Nanobody design against a gammaproteobacterial response regulator

The target was a response regulator from Gammaproteobacteria, possibly a single domain of it.

Target sequence: MATLLLADDDAIVRYALALLLRSNGYHVLEAPSNDAALALVKENPDAIITDVNMPGMTALEILEELKKTNPDIGIIALSGGAMHQRPGLAESFAETGAANRVLQKPIRNEVLLQEVEAVLSGD

Starting nanobody, numbered sequentially along the chain: QVQLVETGGGLVQPGGSLRLSCTASGFILSDYIMTWYRQAPGKQRELVAVILGDGSSTNYTDSVRGRFTISRDNTKNMVYLQMNSLKPEDTAVYYCNVGDDGSWGQGTQVTVSS

Nothing here was measured; all structures and effects on binding are predictions.

Round 1 made the edits L52->M/D101->E. The binder's L52, in CDR2, packed against target L19 and L20, while its D101, in CDR3, only grazed target V13 and G81. In silico, affinity declined relative to the starting design, which remained the reference. The variant could not be placed reliably on the target, and neither edit could be singled out as the cause.

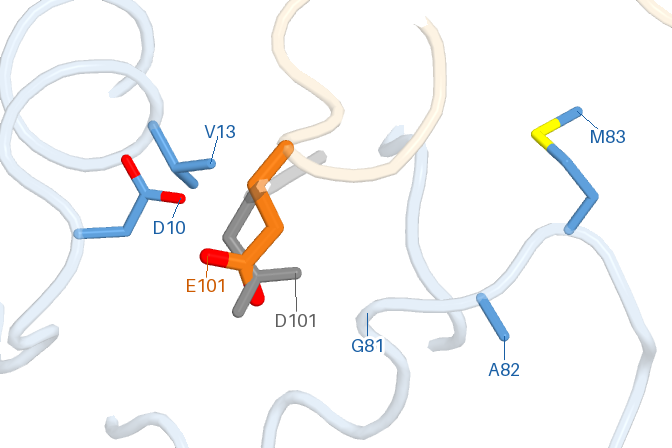
The D101->E edit near target D10, V13 and G81, with the old side chain in gray, the new one in orange and target residues in blue. The close-ups each come from a single predicted structure, whose polar contacts are dashed; the text counts only contacts that most of the models share.

Round 2 tried Y32->L in CDR1, where the tyrosine lay against the target's P106, I107 and R108 loop. The predicted outcome for binding was a decline. Leucine kept P106 and R108 but not I107. Binder S30 gained a backbone hydrogen bond to target R108, but binder D31 lost its salt bridge to R108 and sat near the like-charged target E110, and binder I33 lost its backbone hydrogen bond to target N109. In this setting, the rearrangement apparently cost more than it returned.

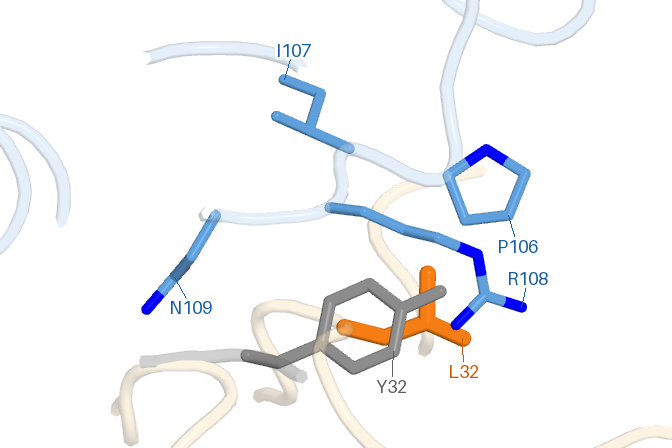
Y32->L beside target P106, I107, R108 and N109.

Round 3 took D101->E alone, lengthening the acid that skimmed target V13 and G81. The variant gave a predicted affinity loss. The glutamate came close to target D10, while binder R45 lost its salt bridge to D10 and binder T35 its contact with target I12. In this pose, repulsion between the acids may have unsettled the neighboring contacts.

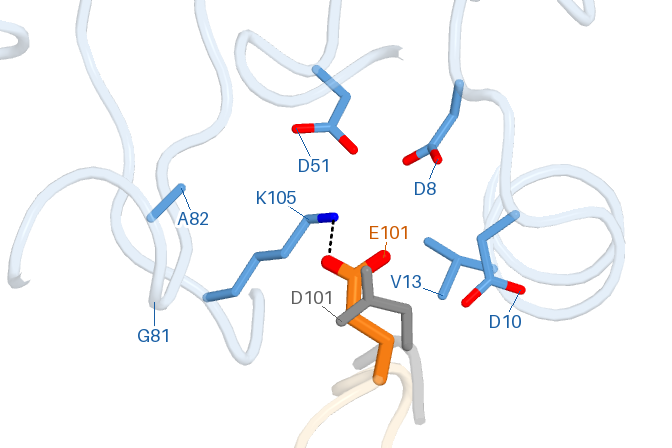
D101->E among target D8, D10, D51 and K105.

Round 4 tested I28->T, at a CDR1 residue with no lasting target contact. What it produced was essentially unaltered predicted binding, and the reference stayed. Threonine made no steady contact either, although binder D100 picked up target L17 and I107. The side chain at 28 probably lay too far away to matter much.

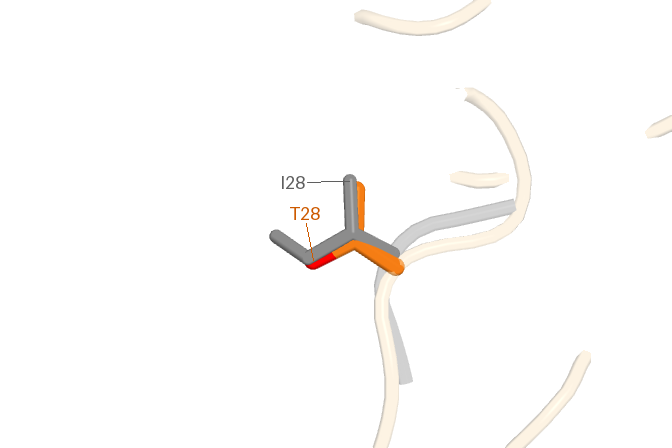
I28->T, with no target residue close enough to be drawn.

Round 5 introduced G99->D in CDR3, where the glycine just brushed target V13. Computed affinity fell far below that of the reference, and no dependable pose emerged. There may have been no room for a charged side chain next to the valine, or the loop may have needed glycine's flexibility.

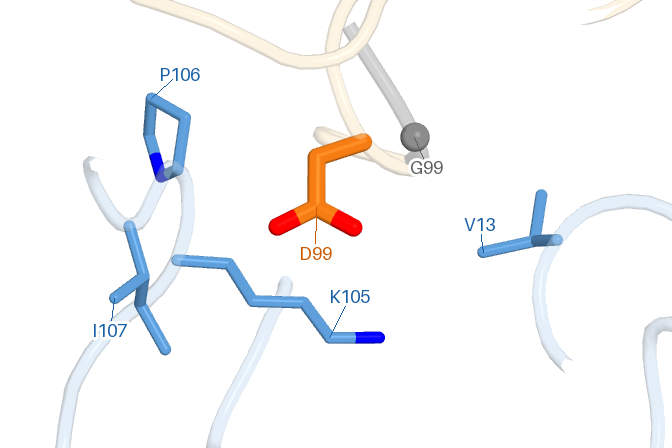
G99->D near target V13, K105, P106 and I107.

Round 6 made the CDR1 edit I33->T. The isoleucine packed against target A16, L17 and L20, and its backbone hydrogen-bonded to target N109. The predicted result was an improvement, and the variant became the reference. Threonine kept A16 and the backbone bond and added a further hydrogen bond to N109. It let go of both leucines, though binder D100 now reached L17. A short side chain with a hydroxyl seemed to suit this boundary between a hydrophobic helix face and an asparagine.

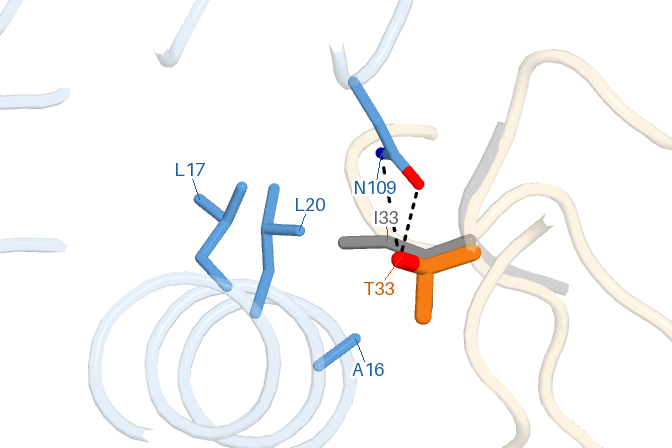
I33->T beside target A16, L17, L20 and N109.

Round 7 tried T35->R, replacing a small CDR1 residue that rested on target I12. The variant showed a large predicted loss of affinity and had no reliable pose. Binder Y37 and L47 also gathered around I12 in the starting design, so a long, charged arginine was probably hard to fit into this hydrophobic cluster.

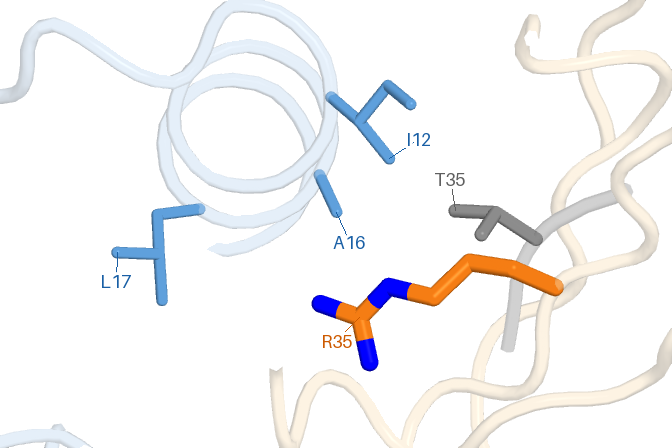
T35->R near target I12, A16 and L17.

Round 8 combined V50->I/G53->A in CDR2. The valine packed against target Y15, A16 and L19, and the glycine lightly touched target N109. Together the edits produced weaker predicted binding. I50 kept the valine's partners, and A53 gained packing and a backbone hydrogen bond with N109, but binder T33 lost its A16 contact and its own backbone bond to N109. The added bulk may have displaced T33, though which edit was responsible remained unclear.

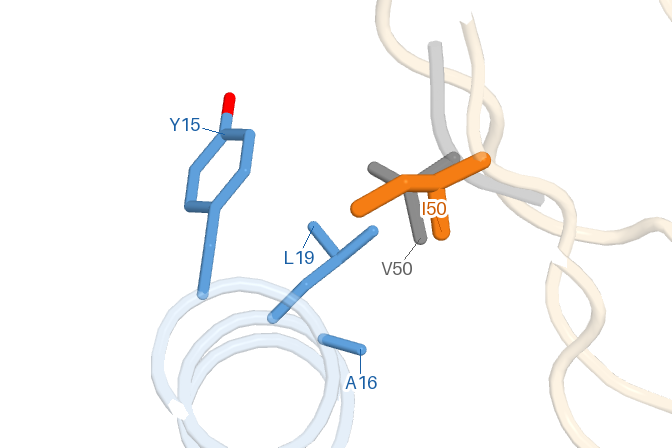
V50->I against target Y15, A16 and L19.

Round 9 tested T33->Q, where the threonine touched target A16 and hydrogen-bonded to target N109. In silico, affinity declined relative to the reference. Glutamine still packed on A16 and bonded to its backbone, but the bonds to N109 were gone, as was a contact between binder F27 and target P106. Polarity alone was apparently not enough, with the longer side chain placing its polar group away from N109.

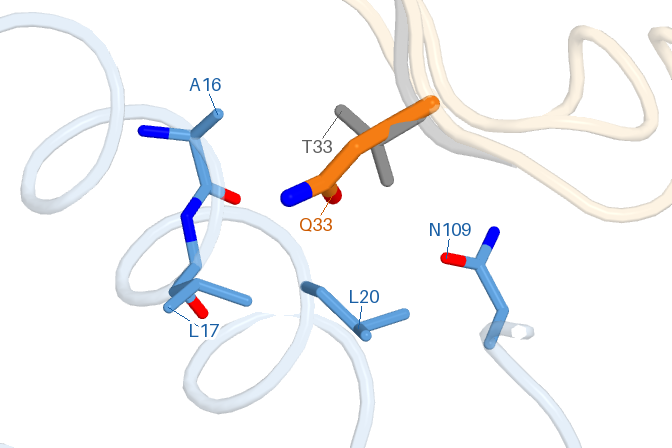
T33->Q beside target A16, L17, L20 and N109.

Round 10 made the CDR3 edit D100->S. The aspartate lay against target L17 and P106 and hydrogen-bonded to the backbone of target I107. The prediction was no real change in binding, so the edit was not kept. Serine retained the hydrogen bond and shed the packing, suggesting that neither the charge nor that packing contributed much.

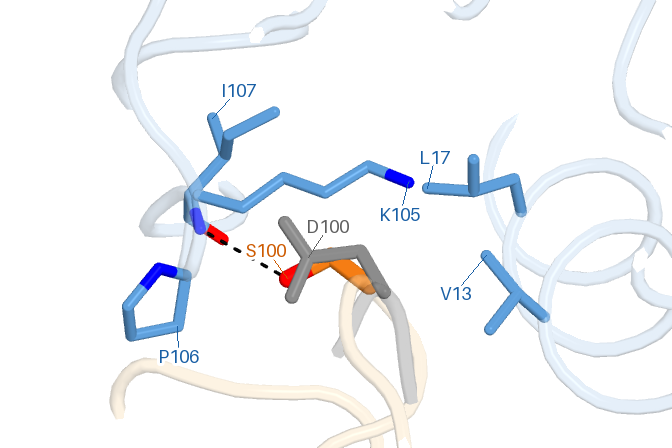
D100->S near target L17, K105, P106 and I107.

Round 11 paired V50->F/L52->I, at CDR2 residues that together covered target Y15, A16, L19 and L20. The variant suffered a large predicted affinity loss, with no trustworthy pose. Both replacements were hydrophobic, so shape was the likelier problem: a ring at 50 might crowd the helix, and branching near the backbone at 52 might spoil the fit. Their effects could not be separated.

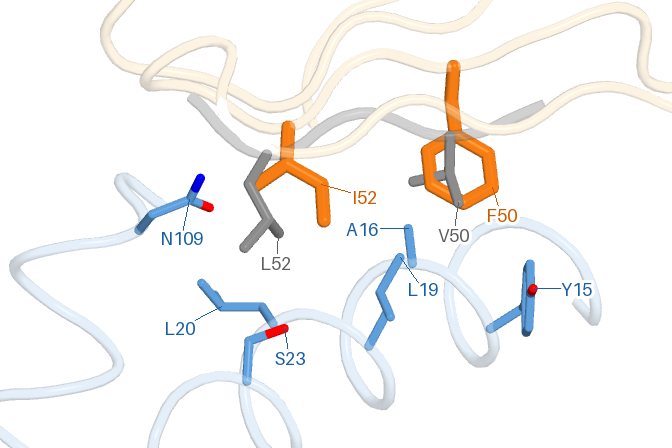
V50->F/L52->I facing target Y15, A16, L19 and L20.

Round 12 tried Y32->W/D100->F. The tyrosine lay along target P106, I107 and R108, and the aspartate touched target L17 and P106 and bonded to the I107 backbone. What the pair produced was about the same predicted binding, and the reference held. Tryptophan kept the tyrosine's partners. F100 packed on target A16, L17 and L20 and made a backbone hydrogen bond to target K105, while binder G99 bonded backbone to backbone with I107. Binder T33 and T35, however, lost target A16 and I12 respectively, so gains and losses may have canceled.

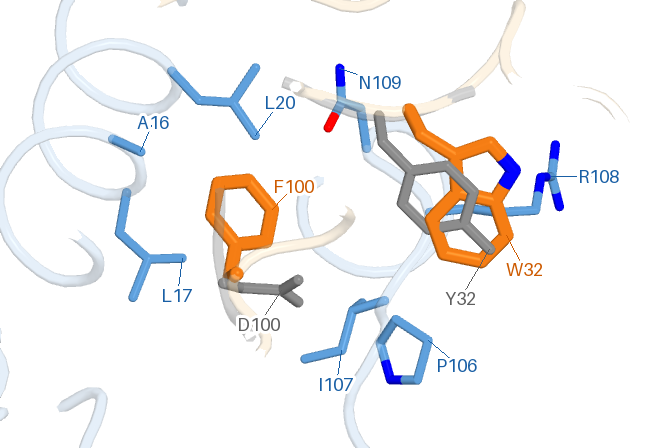
Y32->W/D100->F with target A16, L17, L20 and P106 through N109.

Round 13 tested G53->S, at the CDR2 glycine that grazed target N109. Computed affinity was on par with the reference, which was retained. Serine came only as close as glycine had, so its hydroxyl seemed to be tolerated without finding a useful partner.

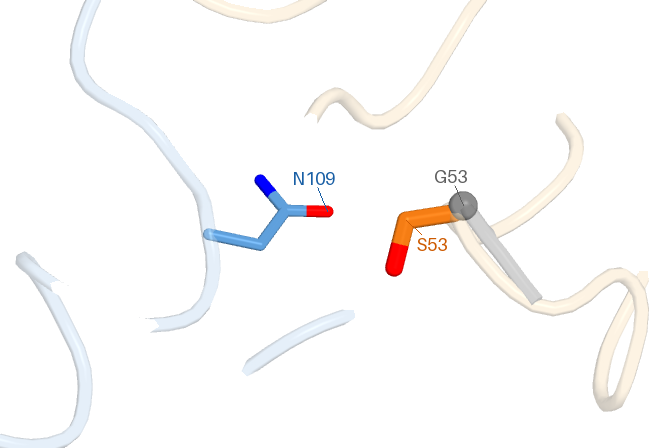
G53->S next to target N109.

Round 14 introduced Y32->N in place of the ring resting on target P106, I107 and R108. The predicted outcome for binding was a steep decline, and the variant could not be positioned with confidence. Tyrosine, tryptophan and leucine had all covered P106 and R108, and a small polar amide probably offered too little nonpolar surface to do so.

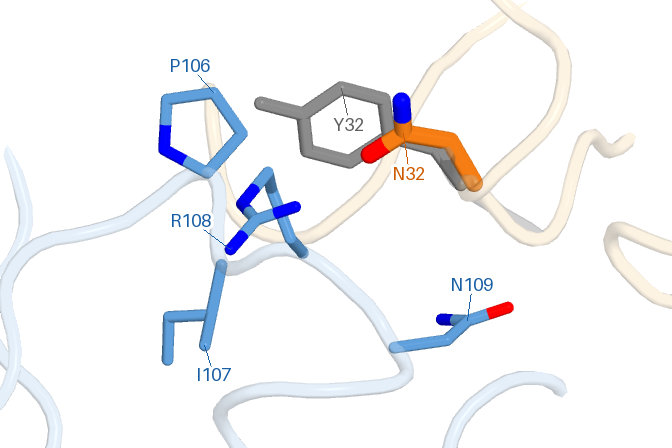
Y32->N, laid onto the earlier design's pose, near target P106, I107, R108 and N109.

Round 15 made the CDR2 edit S57->K, where the serine only skimmed target L19 and S23. The variant brought a predicted affinity gain and became the reference, carrying T33 and K57. Lysine packed against L19 and formed no salt bridge, so the benefit plausibly came from its long hydrocarbon stem extending the cover over the helix.

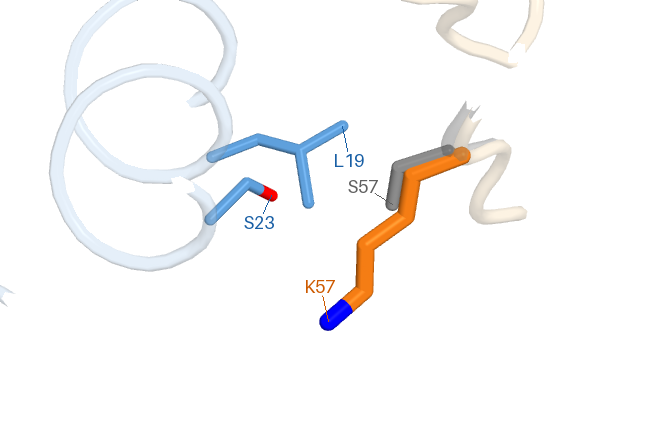
S57->K beside target L19 and S23.

Round 16 applied D101->E to this reference, in which the aspartate rested against target P106. It left predicted binding about the same and was not adopted. The glutamate now formed a salt bridge with target K105, but also lay near the acidic target D51. Binder D100 gave up target L17 and its I107 hydrogen bond for packing on K105, and binder W104 met P106. The salt bridge, absent in round 3, may have been offset by the repulsion and lost contacts.

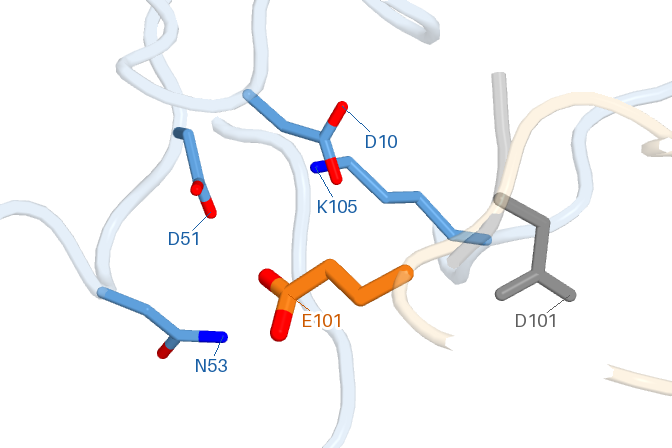
D101->E near target D10, D51 and K105, with the old binder laid onto the new pose.

Round 17 combined Y32->L/D101->E, replacing the tyrosine on target P106, I107 and R108 and the aspartate on P106. In silico, affinity improved, and this variant became the reference. L32 packed on P106 and R108, and E101 formed a salt bridge with target K105 despite nearby target D8 and D51. Binder I28 and S30 gained backbone hydrogen bonds to R108, and binder D31 gained one to target N109. D31 lost its R108 salt bridge, while binder F27 left P106 and binder R45 left target I12.

Each edit alone had lowered predicted affinity in the starting design, and D101->E alone had been neutral in round 16. The gain therefore seemed to depend on context: with T33, K57 and E101 present, the smaller leucine may have let the CDR1 backbone settle against the target loop.

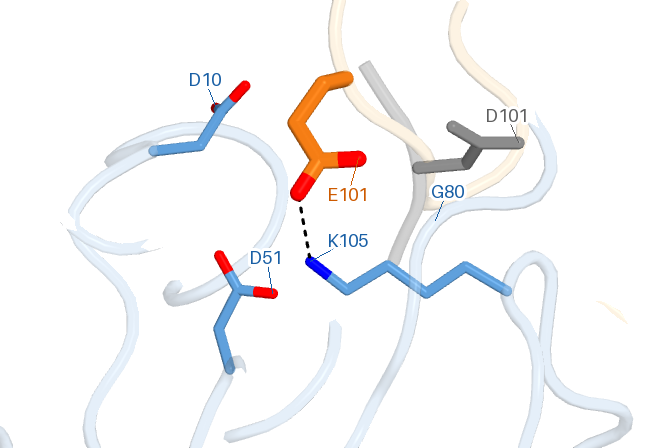
D101->E near target D10, D51, G80 and K105, with the old binder laid onto the new pose.

Round 18 tried N59->I in CDR2, where the asparagine both packed against and hydrogen-bonded to target Y15. The predicted outcome was a large decline in binding, with no credible pose. An isoleucine side chain cannot hydrogen-bond, so the polar link to Y15 was probably important, though the branched shape may also have fitted poorly.

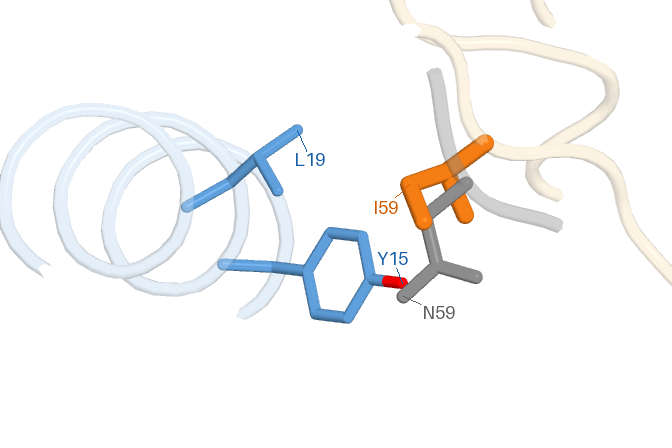
N59->I beside target Y15 and L19.

The best design overall came from round 17 and carried Y32->L/I33->T/S57->K/D101->E. Its interface was modelled with confidence, and its predicted binding was far better than that of the starting design.

Final sequence: QVQLVETGGGLVQPGGSLRLSCTASGFILSDLTMTWYRQAPGKQRELVAVILGDGSKTNYTDSVRGRFTISRDNTKNMVYLQMNSLKPEDTAVYYCNVGDEGSWGQGTQVTVSS

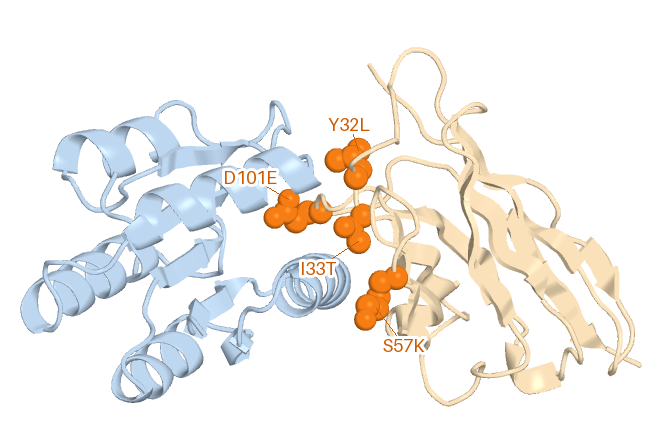
The whole final complex, with the target in pale blue, the binder in pale orange and the side chains that differ from the start as orange spheres.

Against this target, the predictions favored a close-fitting cover over the helix bearing I12, Y15, A16, L19 and L20. Binder T35, Y37, L47 and N97 surrounded I12, V50 and L52 lay further along the helix, and the long side chain of K57 reached L19. Polar partners complemented this packing, with binder N59 bonding to target Y15 and binder R45 pairing with target D10.

Along the target's K105 to E110 stretch, the predictions favored a sizable nonpolar or aromatic residue at binder position 32, a short hydrogen-bonding threonine at 33, and CDR1 backbone bonds to target R108 and N109. Binder V98 and W104 covered target P106. Leucine at 32 and a glutamate at 101 reaching target K105 helped only as a pair, in a binder that already had T33 and K57.

Binder positions 28 and 100 tolerated the replacements tried, as did 53 with serine. The predictions most strongly disfavored arginine at 35, aspartate at 99, asparagine at 32, isoleucine at 59 and the V50->F/L52->I pair. They also went against glutamine at 33, the other paired edits involving 50 or 52, and an acid placed near target D10 without a compensating salt bridge.